The starting design is a 90-residue minibinder set against a bacterial O-acetylhomoserine aminocarboxypropyltransferase. Every structure and outcome here comes from computation, and none has been measured.

Target sequence: MPKGQGAILTFGLKGGVEAGKKLIHSVELFSHLANVGDSKSLIIHPASTTHQQLTEEDQLAAGVTPGMIRLSIGTEAIEDILEDLGQAIGKSQE

Starting design: SLKRFRLTLMEGLFNVLIAFRDAVRAKGAKRRKRKMLRLVRAMRRMRRDVRREDPSVDVEFETRVIDDDGKILEAKSIEEAEEIAKKLDQ

In silico complex, binder last:
């Protein structure tokens, strides 16, 4: 969790676990892990990372859907954030 | 269509990010309340628009804003963010 101000967005992708994996491996601006400085945007696909050890049933019980993406927005220029997300989401939905 | 879904998602993200930035930059309880309520409206619109394109897709938000006193205002849903915002200038 960031120490300063931030917004966390959770949304689902069509295409399940594979789309989620594709998204996080396609982003270029976002970090997959928290960075020193608390200002860097983060993106997490819980089903394949933080909750990967759970069965799909147990993930759903914990509120984690297969395509769920958790996004923490840092202080980068909004245009750069959107450009990176747009290209990565595009790849994940092809 | 997948193209329409992507555009809907990106438009919603744009509006939410702009409104979030404004809420973070706001100074004073009255301005912060106004900006946070605008943020809530953007988040609800995004959730609505995405659900219209694909009812199986859900959108939720968690927000963390530090107020003028250094207190952390953390909401785990759009509805909680609205309740926090309504109380900001009391």
């Amino acid at each position: 969790m960031p120490k300063g101000q931030g917004a966390i967005l959770t949304f689902g992708l069509k295409g399940g676990v594979e789309a989620g994996k594709k998204l996080i491996h396609s982003v270029e601006l976002f970090s997959h892990l928290a960075n020193v400085g608390d200002s860097k945007s983060l993106i997490i696909h819980p089903a394949s990372t933080t909750h990967q050890q759970l069965t799909e049933e147990d993930q759903l019980a914990a509120g984690v859907t297969p395509g769920m993406i958790r996004l923490s927005i840092g202080t980068e220029a909004i245009e750069d954030i959107l450009e990176d997300l747009g290209q990565a989401i595009g790849k994940s939905q092809e | 269509s997948l193209k329409r879904f992507r555009l809907t998602l990106m438009e919603g993200l744009f509006n939410v990010l702009i409104a979030f930035r404004d809420a973070v930059r706001a100074k004073g309880a009255k301005r912060r309340k106004r900006k946070m309520l605008r943020l809530v409206r953007a988040m609800r619109r995004m959730r609505r628009d995405v659900r219209r394109e694909d009812p199986s897709v859900d959108v939720e938000f968690e927000t963390r804003v530090i107020d003028d006193d250094g207190k952390i205002l953390e909401a785990k849903s759009i509805e909680e963010a609205e309740e926090i915002a309504k109380k900001l200038d009391q």

The binder's first helix lies across a hydrophobic patch that includes target L9, F11, I73, I78, L82 and I89. Alongside it, a binder strand pairs with the target through backbone hydrogen bonds to G6, I8 and T10. Each mutant is built from, and compared with, the working design, meaning the best so far. Mutations always refer to the binder.

## R6I, M10L, V57Y, D58E

R6 touches target I89 and G90, M10 target L82, L85 and G86, and V57 target G12. D58 only grazes the target. Would these mutations be a step backward?

Prediction: No, more like standing still, so the starting design stays. Y57 adds hydrogen bonds to the backbone of target G12 and K14, while I6 and L10 touch less than their predecessors. Gains and losses may cancel.

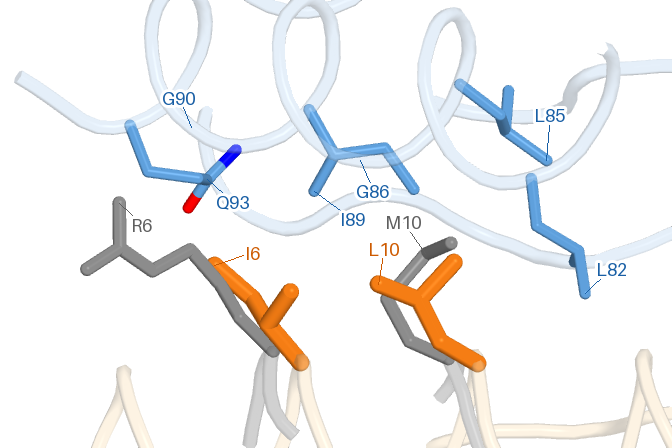
M10L and R6I near target L82, G86 and I89, with old side chains gray, new ones orange and target residues blue. In every panel, a dashed line is a polar contact in that particular model; a bond that most other predictions lack is treated as absent in the text.

## E60S, I66V

E60 pairs with the backbone of target T10, and I66 rests against target Q5. How does binding shift, if at all?

Prediction: It shifts upward, and this becomes the working design. S60 keeps the pairing, and V66 adds a backbone hydrogen bond to target Q5. Backbone bonds need no particular side chain, so the contacts leave the cause unclear.

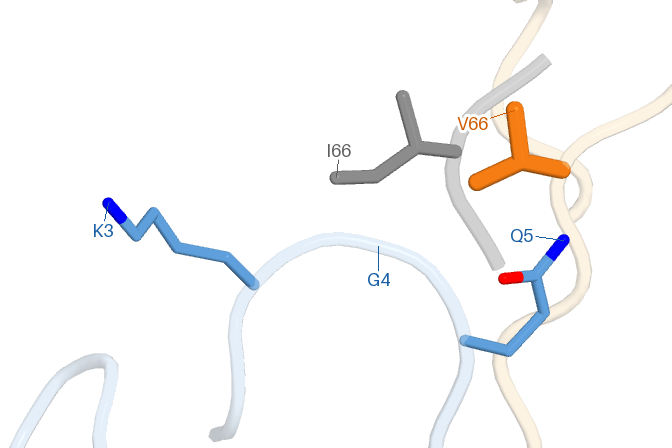
I66V beside target K3, G4 and Q5.

## L2F, F5N, L17A

L2 and F5 both touch target K14 and Q93, while L17 sits against target I73, I78 and L82. What is the effect on binding?

Prediction: Strongly unfavourable. No reliable binding arrangement emerges. Alanine probably leaves the hydrophobic patch underfilled, though the other mutations may contribute.

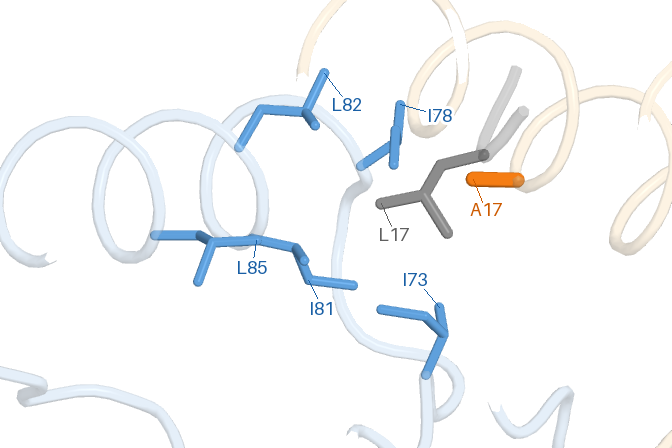
L17A among target I73, I78 and L82.

## F5Y, L9E, F14L

F5 touches target L13, K14 and Q93, binder L9 meets target F11 and I89, and F14 covers target L82. Is affinity left intact?

Prediction: No, it drops sharply. L14 still reaches target L82, but Y5 and E9 lose their hold. A charged glutamate is probably a poor partner for target F11 and I89.

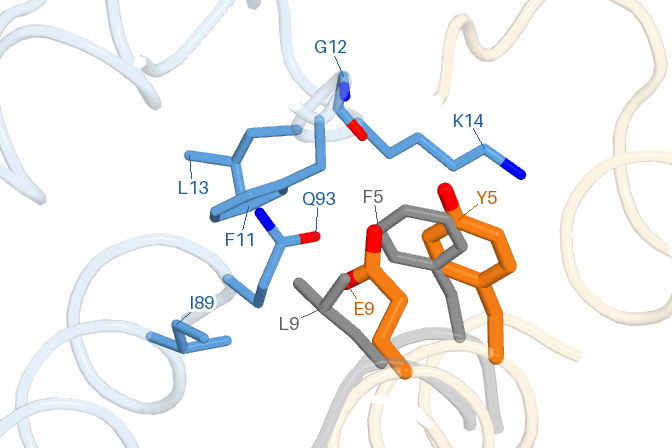
F5Y and L9E near target F11, K14 and I89.

## F5L, S60F

F5 lies against target L13, K14 and Q93, and S60 pairs with target T10. Does this mutant set the binder back?

Prediction: Yes, binding worsens greatly. Its placement becomes uncertain. A bulky ring might crowd the paired strands, but its effect cannot be separated from that of F5L.

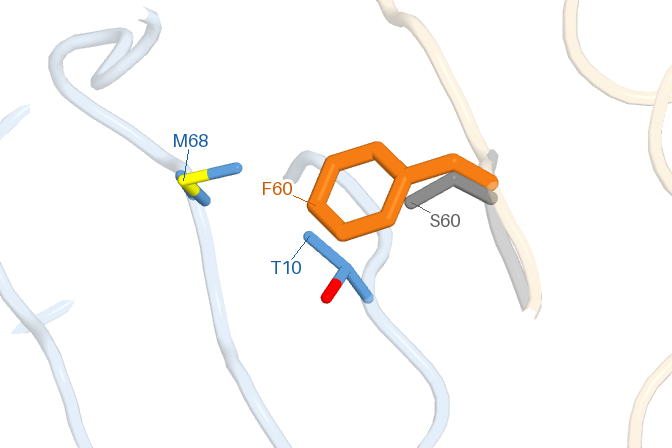
S60F near target T10 and M68, overlaid on the working design's pose.

## L2I, L17Y, F61K

L2 touches target K14 and Q93, L17 target I73, I78 and L82, and F61 target L9. Which way does binding move, if any?

Prediction: Far downward. The binder finds no dependable position. Tyrosine may be too large for its site, and lysine puts a charge where a ring covered a target leucine.

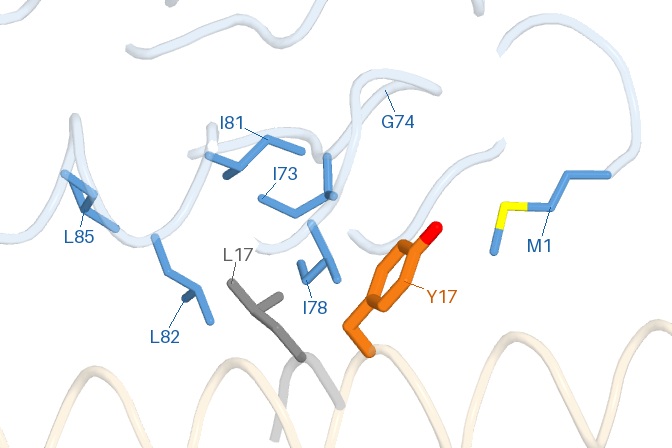
L17Y among target I73, I78 and L82.

## F20L, M46E, R64K

F20 lies over target G6 and A7, and M46 brushes target L9 and F11. R64 hydrogen-bonds to the backbone of target P2, G4 and G6. How would you characterise the effect?

Prediction: Very unfavourable, with no convincing docked structure. Plausible causes include losing a flat ring over small target residues and adding a charge beside hydrophobic ones.

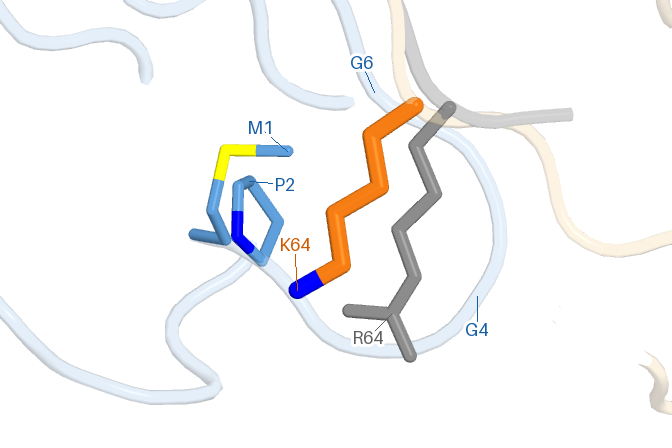
R64K near target P2, G4 and G6, overlaid on the working design's pose.

## F5L, R6I, M10K

F5 touches target L13, K14 and Q93, R6 target I89, G90 and Q93, and M10 target L85, G86 and I89. Does affinity hold?

Prediction: No, it falls. L5 disengages, I6 keeps only target I89, and K10 only target G86. Thinner coverage of the target helix is a likely cost.

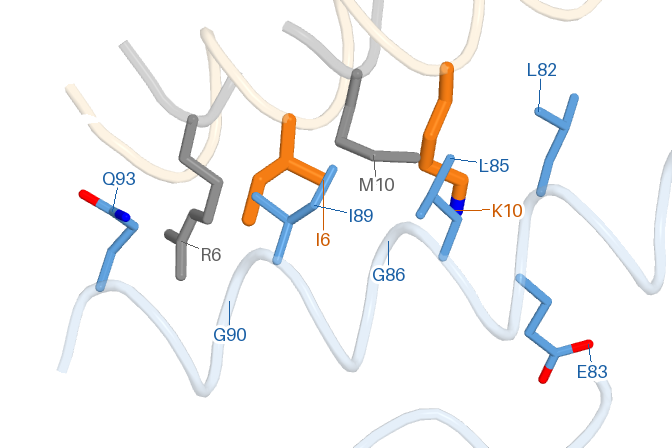
M10K and R6I near target L85, G86 and I89.

## L2Y, L9M, F61L, R64M

L2 meets target K14 and Q93, binder L9 target F11 and I89, and F61 target L9. R64 bonds to the target backbone. Is this a step backward?

Prediction: Yes, binding worsens. Y2 keeps target Q93 and M9 keeps target F11, but L61 and M64 make only glancing contact. The strand's looser grip may outweigh new hydrogen bonds from binder R21.

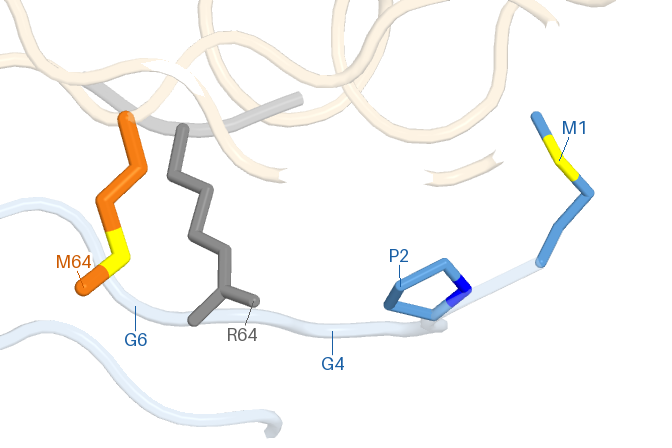
R64M near target P2, G4 and G6.

## L9Y, E62M

Binder L9 nestles against target F11 and I89, and E62 pairs with target I8. Does binding shift?

Prediction: It shifts steeply downward. Y9 gains target L13 and a hydrogen bond to target G12, but the binder moves, and M62 pairs with target T10 instead. The extra contacts seem to come at the price of strand alignment.

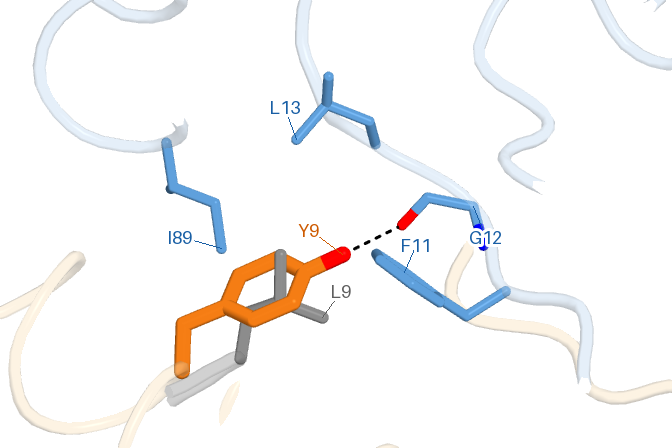
L9Y near target F11, G12, L13 and I89.

## P55G, S60E, V66I

P55 has no lasting target contact, while S60 and V66 bond to the backbone of target T10 and Q5. What does restoring the original strand, with glycine in the loop, do to binding?

Prediction: Binding suffers. Both backbone bonds survive, so they cannot explain the loss. Glycine may loosen the loop, or the smaller strand residues may simply fit better.

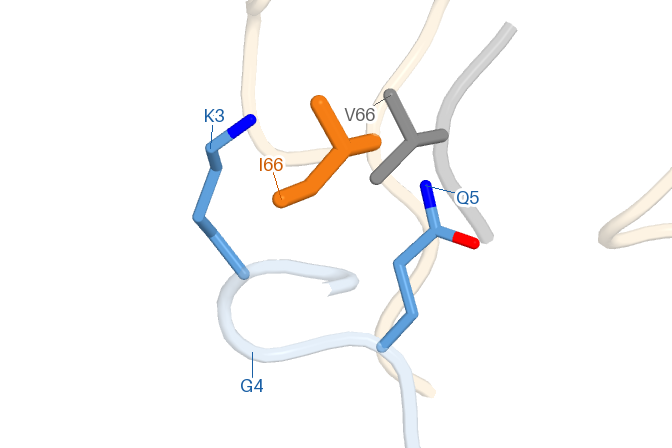
V66I beside target K3, G4 and Q5.

## R6T, L17M, E62I, T63H

R6 reaches target I89, G90 and Q93, and L17 target I73, I78 and L82. E62 pairs with target I8, and T63 skims target G6. Is affinity preserved?

Prediction: No, it drops. M17 adds target I81 and I62 stays paired, but T6 and H63 hardly engage. Losing arginine's long reach may be part of the cost.

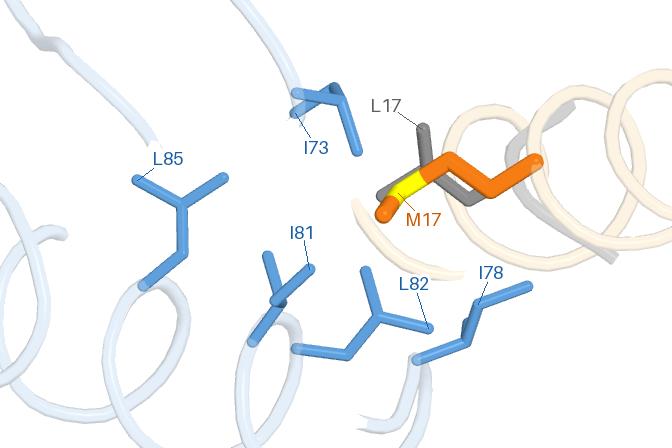
L17M among target I73, I78, I81 and L82.

## F14V, L17Q, V24L, R64I

F14 and L17 share target L82, V24 touches target Q5, and R64 bonds to the target backbone. Would the binder lose ground?

Prediction: Yes, a great deal, and its position is unresolved. Polar glutamine probably suits the hydrophobic site at 17 poorly, though no mutation is tested alone.

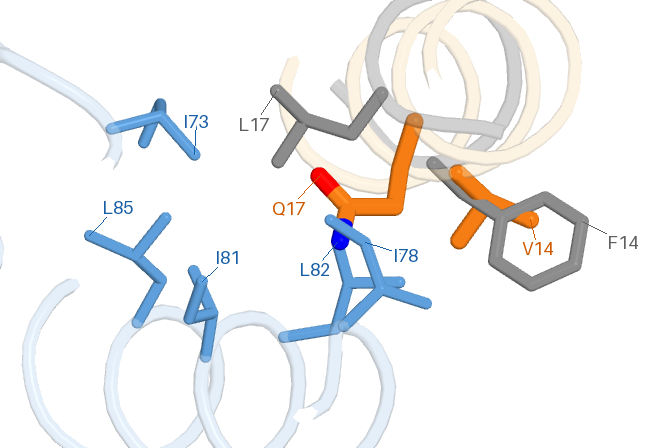
L17Q and F14V near target I73, I78 and L82, overlaid on the working design's pose.

## L2F, M10E, L17S, R64L

L2 touches target K14 and Q93, M10 and L17 cover the hydrophobic patch, and R64 bonds to target P2, G4 and G6. How does binding respond?

Prediction: It shifts far downward, leaving no trustworthy pose. Glutamate and serine both put polar groups against a greasy surface, which is the likeliest trouble.

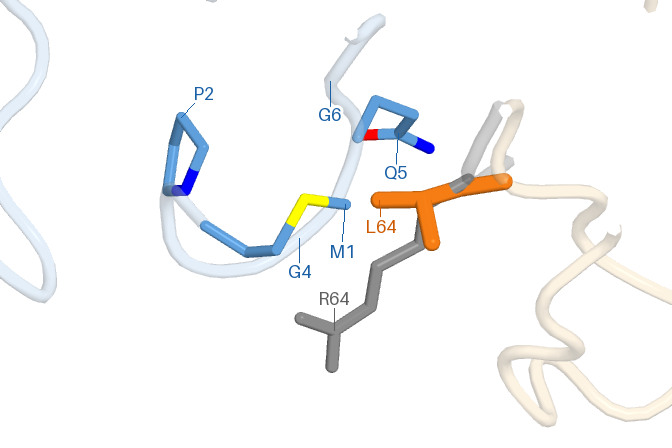
R64L near target P2, G4 and G6, overlaid on the working design's pose.

## M10L, F14R, V57A, D58K

M10 touches target L85, G86 and I89, and F14 target L82. V57 rests on target G12, and D58 pairs with its backbone. What effect do these mutations have?

Prediction: Strongly favourable, giving a new working design. L10 and R14 stay on the target's helices, and A57 lets go. K58 reaches target T65 and M68 and hydrogen-bonds to the backbone of target G63. That reach may help, as may arginine's ability to cover a leucine while exposing its charge.

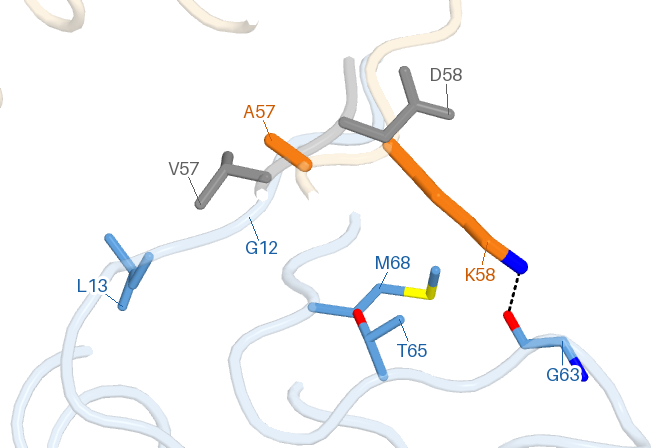
D58K and V57A near target G12, G63, T65 and M68.

## S1D, L13M, R64L

S1 makes no steady contact, and binder L13 touches target F11. R64 contacts target P2 and G4 and pairs with target G6. Is affinity unchanged?

Prediction: No, it increases, and these mutations carry forward. M13 reaches target L9, L71, L82 and L85, suggesting that flexible methionine fills the space between strands and helix. L64 keeps the backbone pairing, and binder R14 gains a salt bridge to target E79.

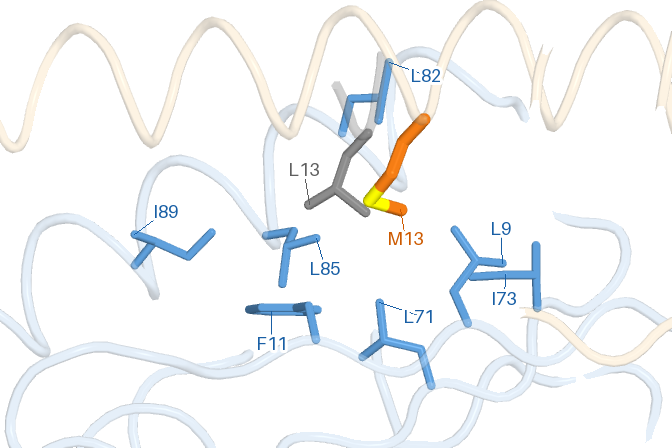
L13M among target L9, F11, L71, L82 and L85.

## L9Q, R14E, F20M

Binder L9 touches target F11, R14 bridges to target E79, and F20 covers target G6 and A7. Would this be a step backward?

Prediction: Yes, binding worsens. The binder shifts, M20 spreads toward target I73, and Q9 loses target F11. E14 still touches target L82, but the salt bridge is gone and target E79 may now repel it.

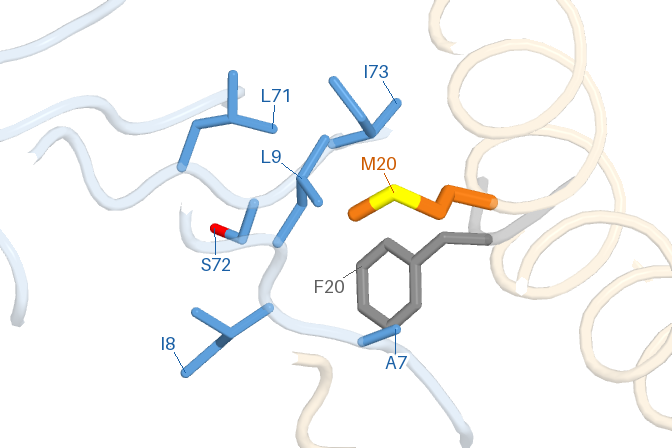
F20M near target A7, L9 and I73, with the old binder overlaid on the new pose.

## What this target wants

The best design carries S1D, M10L, L13M, F14R, V57A, D58K, E60S, R64L and I66V. It is predicted to bind far better than the start, with a confidently modelled interface.

Final design: DLKRFRLTLLEGMRNVLIAFRDAVRAKGAKRRKRKMLRLVRAMRRMRRDVRREDPSAKVSFETLVVDDDGKILEAKSIEEAEEIAKKLDQ

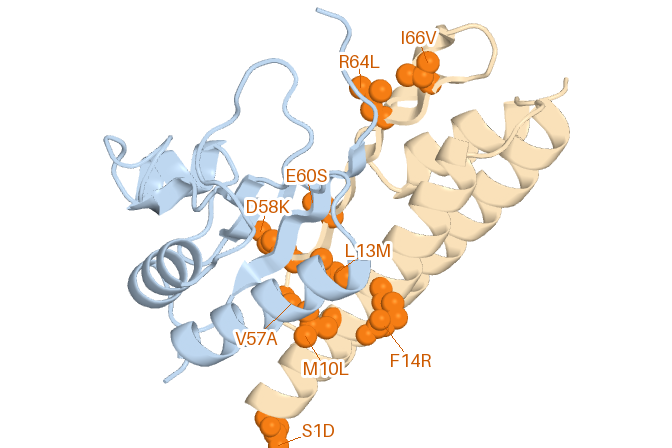
The final complex, with the target pale blue, the binder pale orange and changed side chains as orange spheres.

The predictions favour a hydrophobic face on the binder's first helix: leucine at 9, 10 and 17, methionine reaching inward at 13, and phenylalanine at 20. Around it, they favour arginine at 6 along the target helix, at 14 near target E79, and at 21 against the backbone of target G74 and E76.

They also favour a strand paired through binder positions 58, 60, 62, 64 and 66, with lysine at 58, small residues at 60 and 66, and F61 covering target L9. Because mutations came in groups, these preferences are inferences. The changes to avoid appear to be polar or charged residues at 9, 10 and 17, acid at 14, and bulky rings at 9, 17 or 60.